The binder covered a patch of the target, a nuclear transport factor 2 family protein from Saprospirales, where aromatic strand residues lay beside a nonpolar loop and a helix, bordered by charged side chains. All structures and binding effects described here were computed rather than measured, and may be mistaken.

Target sequence: MKRLLPTILLAFLLSCQAAPEPSATTRAAAVEATAREYFATFAERTDWEKLCAFYREDLEFEDVLLQIKLDSLWKFKRFYRWDEEGDRFRKLSPDQKHLSVASLVVSDSVAVARGRVNPFYYDDNLIDTDWGMDFTIWLYFDDQLKIRRQVDWFEYDAPVLRAMLERVDRIGHETPPEWLDLTPP

Starting minibinder, 64 residues: SIEELIEEARRLIEEVDDEELAAVFRRALQVLIRRAEDGDDLEEVEIFLQILIRTVRRILRRQR

The predicted pose of the binder on its target:
């Protein structure tokens, strides 16, 4: 083959390149990068459209303690609605993040984050999270790095848990409230 | 083991004075028991059982 000499030179250059660890992006590295961007978006807590863009339309979402199960992105959007909260939610200051991620463990298709919810205001009430409102969130990715399944655990204290359960009972537990329409637009 | 975690969770939930909270914890436990019986996501189930136990223990400490 006439290209043996150029091929040997290219192989030599690739061998020099191979002396450093391979720089090719692995699936796990891509999962980690996407998960970190997801949690940064969630922690900033201001860009609803960007948060929703991480999800598949057929998202399977669960909050285990609250027994919330939603089987599509549009149901997730109707349940959580950052863009309709107005001033109900506020961070303590513009510089503070809503979440602090303590650790992130990834595989080729799953990212698991542990962290803590930072203090915030809701309906002008300070939720100081002094009890250590920890979370564990599992993100399951498809081949296009979209979230196909998410499982959440938040360590609510008793007053917060009671308030969240009242909301869940209204929205989607057994009989949805009359004002809640989960029919697609 | 998952079985030991289930038994400990069940025992701790019995000590929760607030019946509405206890009912929530019992239902969460039943979800996790069902997943364990189905054999799916056992690593996930074990982690959530540990978190459930920690959550209930925190509630119990505030009861006292």
């Amino acid at each position: 083959m006439k290209r043996l000499l150029p091929t040997i030179l290219l192989a030599f250059l690739l061998s020099c390149q191979a002396a450093p660890e391979p720089s090719a992006t692995t699936r796990a590295a891509a999962v980690e990068a996407t998960a970190r961007e997801y949690f940064a978006t969630f922690a900033e807590r201001t860009d609803w459209e960007k948060l929703c863009a991480f999800y598949r339309e057929d998202l399977e979402f669960e909050d285990v303690l609250l027994q919330i199960k939603l089987d599509s992105l549009w149901k997730f959007k109707r349940f959580y609605r950052w863009d309709e909260e107005g001033d109900r939610f506020r961070k303590l200051s513009p510089d503070q993040k809503h979440l602090s991620v303590a650790s992130l463990v990834v595989s080729d298709s799953v990212a698991v984050a542990r962290g803590r919810v930072n203090p915030f205001y809701y309906d002008d009430n300070l939720i100081d999270t002094d009890w250590g409102m920890d979370f564990t969130i599992w993100l399951y990715f498809d081949d296009q790095l979209k979230i196909r399944r998410q499982v959440d655990w938040f360590e609510y204290d008793a007053p917060v848990l009671r308030a969240m359960l009242e909301r869940v009972d209204r929205i989607g537990h057994e009989t949805p409230p009359e004002w809640l329409d989960l029919t697609p637009p | 083991s998952i079985e030991e975690l289930i038994e400990e969770a069940r025992r701790l939930i019995e000590e929760v004075d607030d019946e509405e909270l206890a009912a929530v914890f019992r239902r969460a436990l039943q979800v996790l028991i069902r997943r364990a019986e189905d054999g799916d996501d056992l690593e996930e189930v074990e982690i959530f059982l540990q978190i459930l136990i920690r959550t209930v223990r925190r509630i119990l400490r505030r009861q006292r």

Binder helix 2 lay against the target's loop at L65 and its helix at L161 and L165. Binder helix 3 crossed the target strands bearing W138 and W153. Each step mutated the incumbent, the best design up to that point.

## Step 1: R27P and I51V

In helix 2, binder R27 hydrogen-bonded to target Q67, while I51 in helix 3 rested on target T136, W153 and E155. The double mutant scored below the incumbent and could not be placed reliably on the target. Proline may have distorted helix 2, although the two effects were not separated.

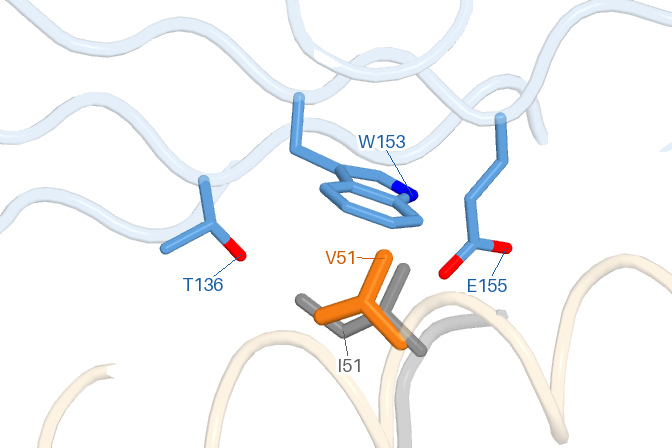
I51V near target T136, W153 and E155, with the old side chain gray, the new one orange and target residues blue. Dashes in these pictures mark polar contacts in a single prediction; the text counts only contacts that most of the models share.

## Step 2: F25D

Aspartate replaced binder F25, a helix 2 residue lying against target L65 and L161. Predicted binding was reduced, and no dependable pose emerged. Burying a charge between two leucines was probably costly.

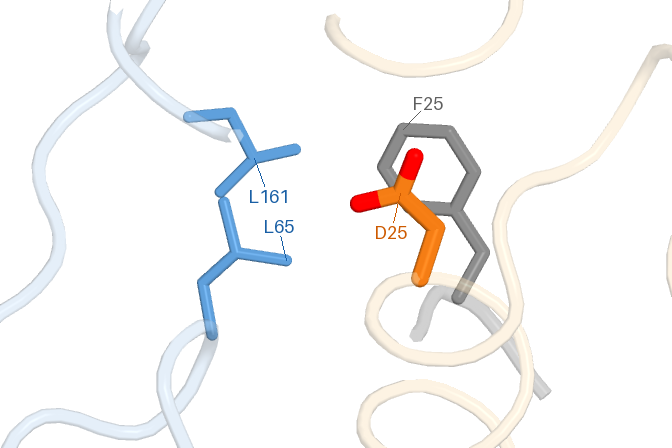
F25D overlaid on the earlier pose, with target L65 and L161.

## Step 3: A28F

Binder A28 in helix 2 touched target L65. Phenylalanine here was computed to be unfavorable, leaving the binder's placement uncertain. The ring likely needed more room than the target loop allowed.

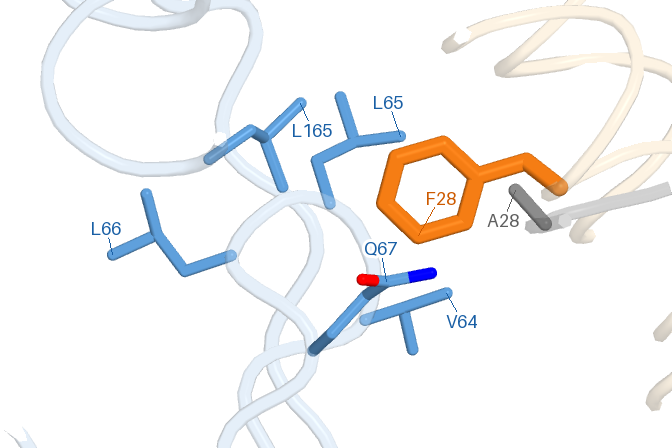
A28F beside target V64, L65, L66, Q67 and L165.

## Step 4: R27T and R35D

Two helix 2 arginines were mutated: R27, which contacted target Q67, and R35, which formed a salt bridge with target E62 near target K69 and R149. The pair scored below the incumbent, without a well-defined interface. Aspartate may have been repelled by E62, or threonine may have lost the Q67 contact.

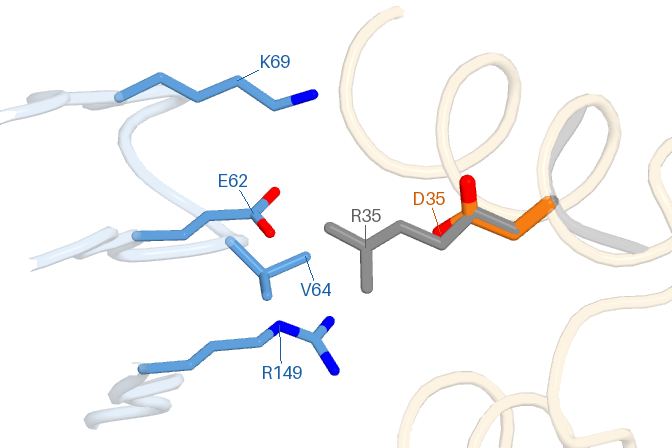
R35D overlaid on the earlier pose, with target E62, V64, K69 and R149.

## Step 5: L32K

Lysine replaced binder L32, which only grazed target V64 from helix 2. Predicted binding was reduced, and the model settled on no clear pose. So marginal a contact did not explain the loss; the leucine may have supported the binder's own fold.

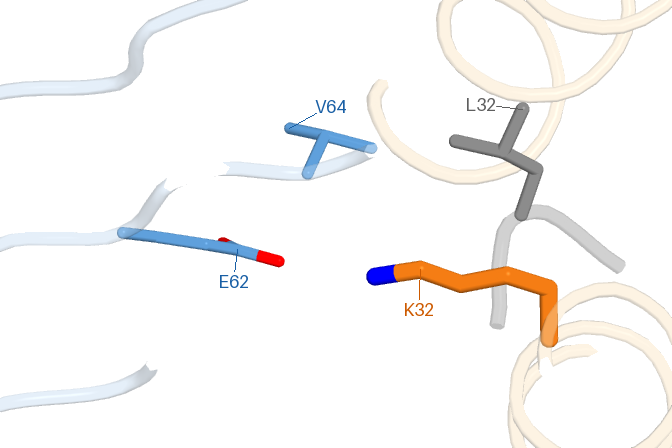
L32K near target E62 and V64.

## Step 6: E44Q and R58K

In helix 3, binder E44 lay on target W138, hydrogen-bonded to Y140 and paired with R149. Binder R58 only brushed target W131 and E155. This variant scored far above the incumbent and replaced it.

Q44 kept the W138 and Y140 contacts without the salt bridge. K58 lay against target W131, hydrogen-bonded to the G132 backbone and paired with E155. Elsewhere, binder R54 gained a salt bridge to target D134, and binder L21 left target A158. The lysine's new contacts offered a plausible explanation, but neither mutation was tested alone.

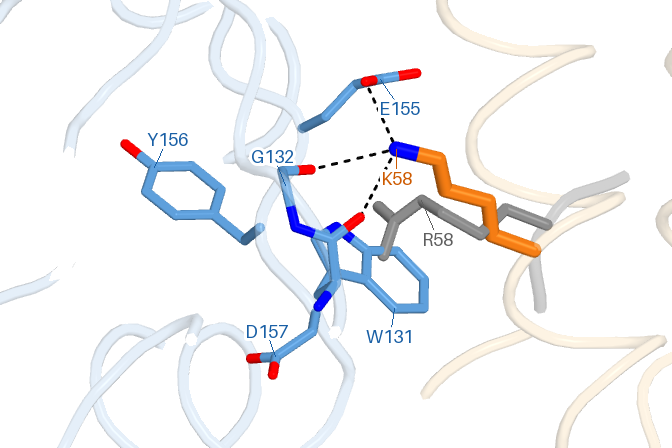
R58K among target W131, G132, E155, Y156 and D157.

## Step 7: I47L

Binder I47 in helix 3 sat against target R114 and W138. Its isomer leucine was computed to be unfavorable. L47 contacted target T136 and W138, while binder R54 came close to the like charge of target R114. Altered packing or that repulsion may have contributed.

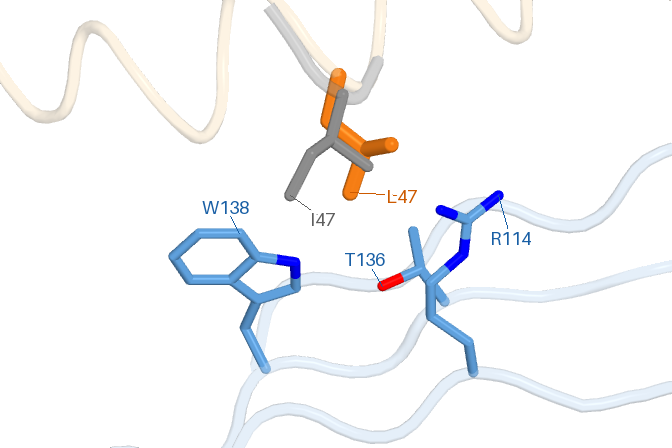
I47L with target R114, T136 and W138.

## Step 8: D18R

This mutation reversed the charge of binder D18, a loop residue salt-bridged to target R162. Predicted binding was greatly reduced, with no trustworthy pose. An attraction had presumably become a repulsion between two arginines.

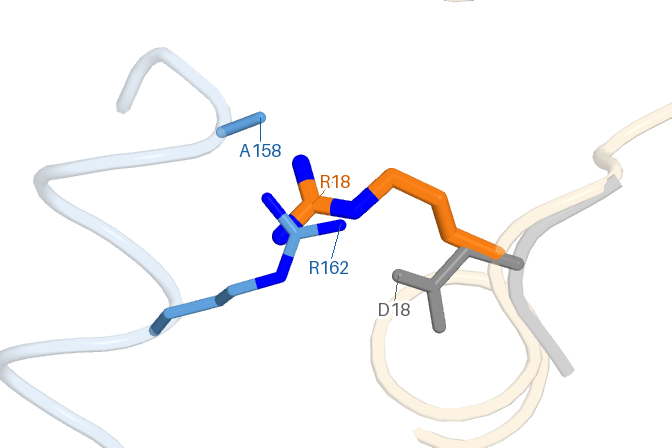
D18R overlaid on the earlier pose, with target A158 and R162.

## Step 9: L21V

Valine replaced binder L21, which met target L161 and R162 from helix 2. Predicted binding was greatly improved, and the mutation was kept.

V21 rested on target A158 and L161. Binder T55 gained a hydrogen bond to target W153 and contact with E155, and binder K58 took over from R54 in pairing with target D134. Binder F48 and I59 lost contact with target V64 and A158, respectively. The shorter side chain probably let both helices settle differently on the target.

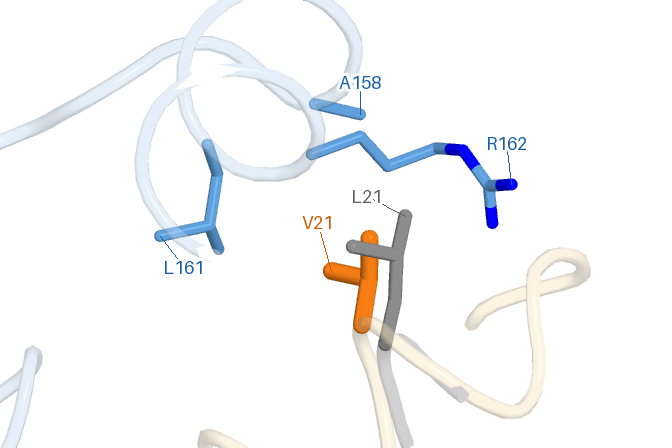
L21V against target A158, L161 and R162.

## Step 10: A28L

Binder A28 now touched both L65 and W153 of the target. The leucine variant scored far below the incumbent, and its position was unresolved. Together with A28F, this suggested a space too tight for a large side chain.

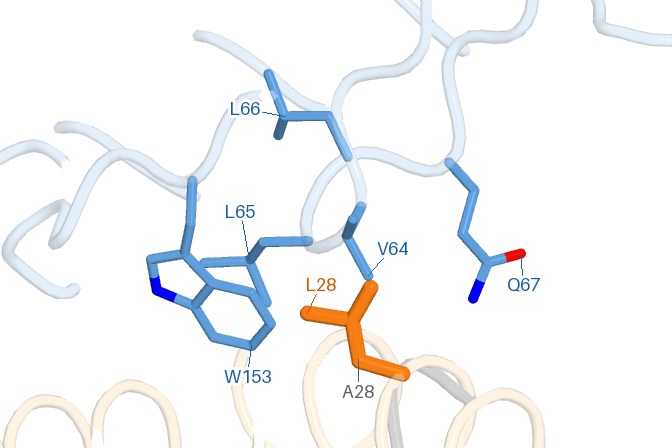
A28L overlaid on the earlier pose, with target V64, L65, L66, Q67 and W153.

## Step 11: R54K

Binder R54 in helix 3 paired with target E155 but sat near the positive target R114. The change to lysine was computed to be unfavorable.

K54 bridged target D134 and E155, binder F48 regained target V64, and binder K58 hydrogen-bonded to the target W131 backbone. However, K58 lost its salt bridge to D134 and binder T55 its hydrogen bond to target W153, losses that perhaps outweighed the gains.

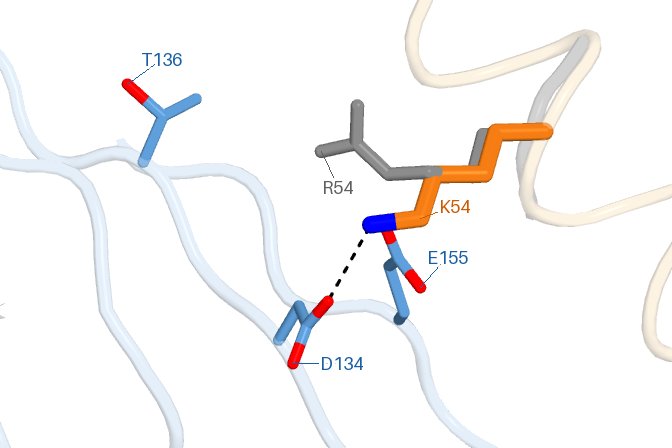
R54K near target D134, T136 and E155.

## Step 12: V24F and R62Y

Binder V24 in helix 2 contacted target L65, L161 and L165. Binder R62 in helix 3 lay on target W131 and paired with D157. With both made aromatic, predicted binding was sharply reduced.

F24 exchanged target L65 for L66, and Y62 kept W131 but lost the salt bridge. Excess bulk at binder position 24, the missing charge at 62, or both could have been responsible.

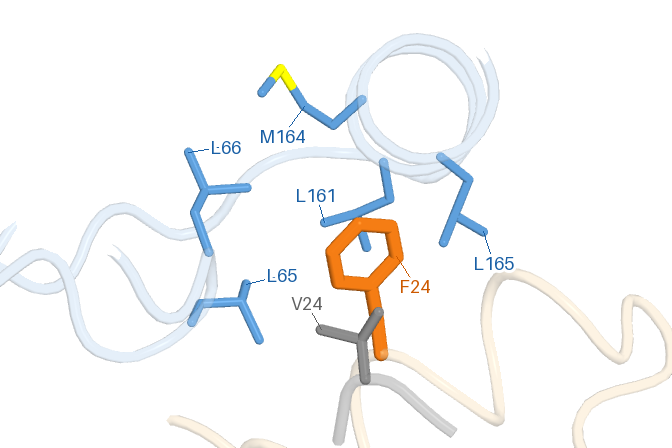
V24F among target L65, L66, L161, M164 and L165.

## Step 13: F48L

From helix 3, binder F48 reached W138, V151 and W153 on the target strands. The leucine variant scored above the incumbent and succeeded it. L48 kept both tryptophans and touched target V64 instead of V151, while binder D41 gained a hydrogen bond to target Y140. Leucine may have fitted this hydrophobic surface more easily than a rigid ring.

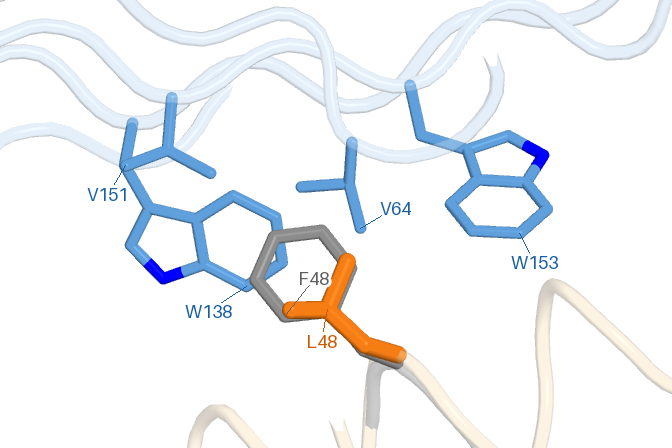
F48L with target V64, W138, V151 and W153.

## Step 14: D18R and D41E

Two binder loop aspartates were mutated: D18, paired with target R162, and D41, hydrogen-bonded to target Y140. The combination was computed to be strongly unfavorable and yielded no reliable complex. Because D18R alone had caused a large predicted loss, it probably sufficed here, leaving the effect of D41E unknown.

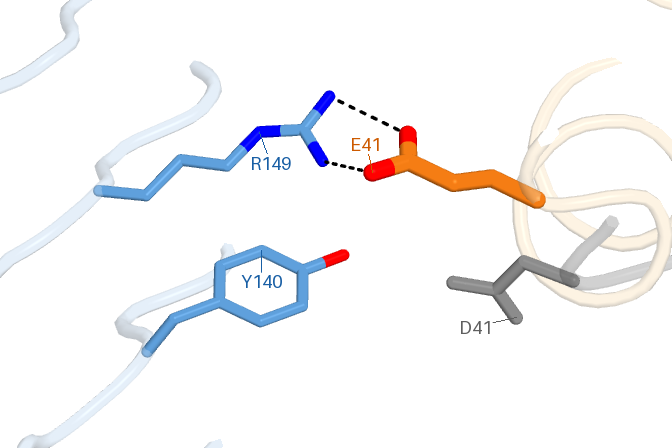
D41E beside target Y140 and R149.

## Step 15: V24T and I51S

Hydroxyl-bearing residues replaced binder V24, which touched target L65, L161 and L165, and binder I51, which touched target T136, W153 and E155. Predicted binding was improved, and both mutations were carried forward.

T24 retained L65 and L165, and S51 retained only W153, so the contacts did not explain the gain. Threonine roughly preserved valine's shape, and serine may have suited the polar surroundings of E155, but their contributions were not isolated.

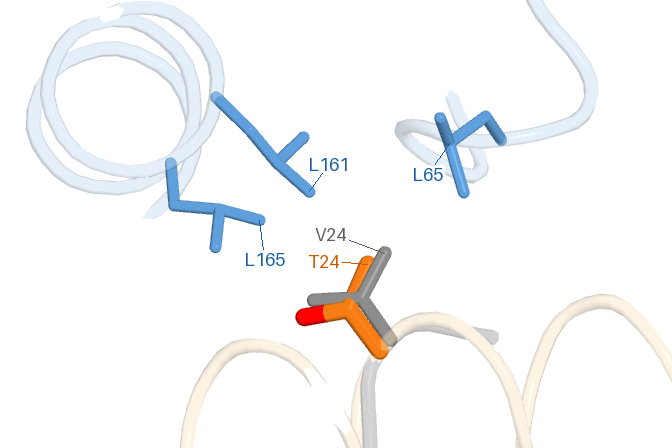
V24T near target L65, L161 and L165.

## Step 16: I47T and L48R

Binder I47 and L48 both lay on target W138, and L48 also met target V64 and W153. The double mutant scored far below the incumbent and adopted a different pose. T47 touched target D124, while R48 paired with D124 and lay against target Y121 and the like-charged R90. The original hydrophobic site probably could not accommodate this more polar pair.

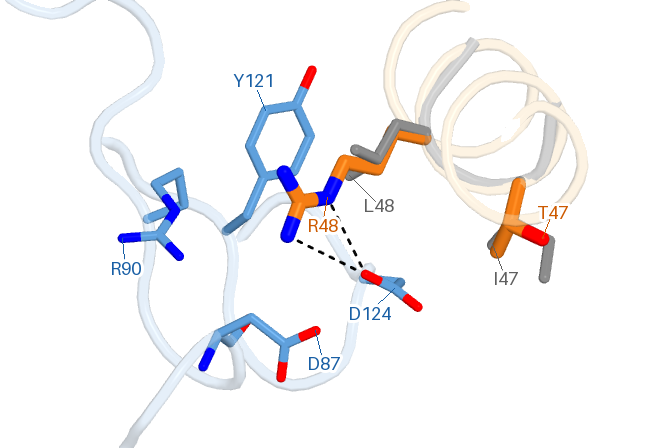
L48R and I47T, with the old binder overlaid on the new pose, near target D87, R90, Y121 and D124.

## Final design and target preferences

The best design came from step 15: SIEELIEEARRLIEEVDDEEVAATFRRALQVLIRRAEDGDDLEQVEILLQSLIRTVRKILRRQR

It carried L21V, V24T, E44Q, F48L, I51S and R58K, scored far above the starting design, and had a confidently predicted interface.

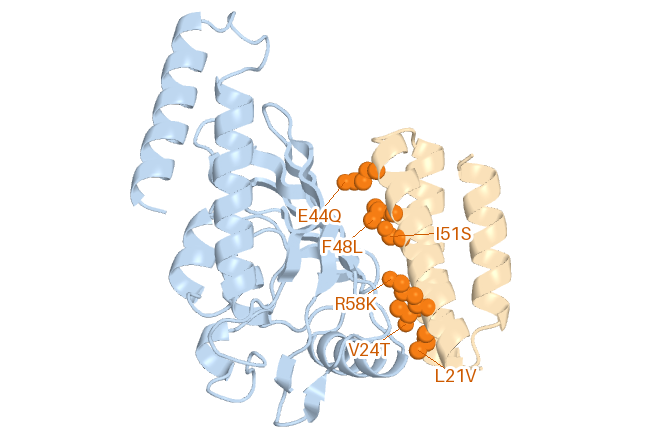
The final complex, with the target pale blue, the binder pale orange and side chains that differ from the start as orange spheres.

The predictions favored a hydrophobic center without excess bulk. On helix 2, this meant valine at 21 against target A158 and L161, phenylalanine at 25 against target L65 and L161, and alanine at 28 beside target L65 and W153. On helix 3, isoleucine at 47 and leucine at 48 covered target W138, with L48 also reaching target V64 and W153. Small polar residues at binder positions 24 and 51 were favored as a pair.

Around this center, the favored designs had complementary polar groups. Binder D18 and E20 faced target R162, binder R35 faced target E62, and binder D41 and Q44 hydrogen-bonded to target Y140. Binder T55 hydrogen-bonded to target W153, while binder R54, K58 and R62 met the acidic patch of target D130, D134, E155 and D157.

The predictions disfavored a positive charge at binder position 18, aspartate at 25, bulk at 28 and lysine at 32, along with the conservative mutations I47L and R54K. Proline at 27, an aromatic ring at 24, arginine at 48 and removal of arginine at 35 or 62 also warranted caution, although each was tested only in combination.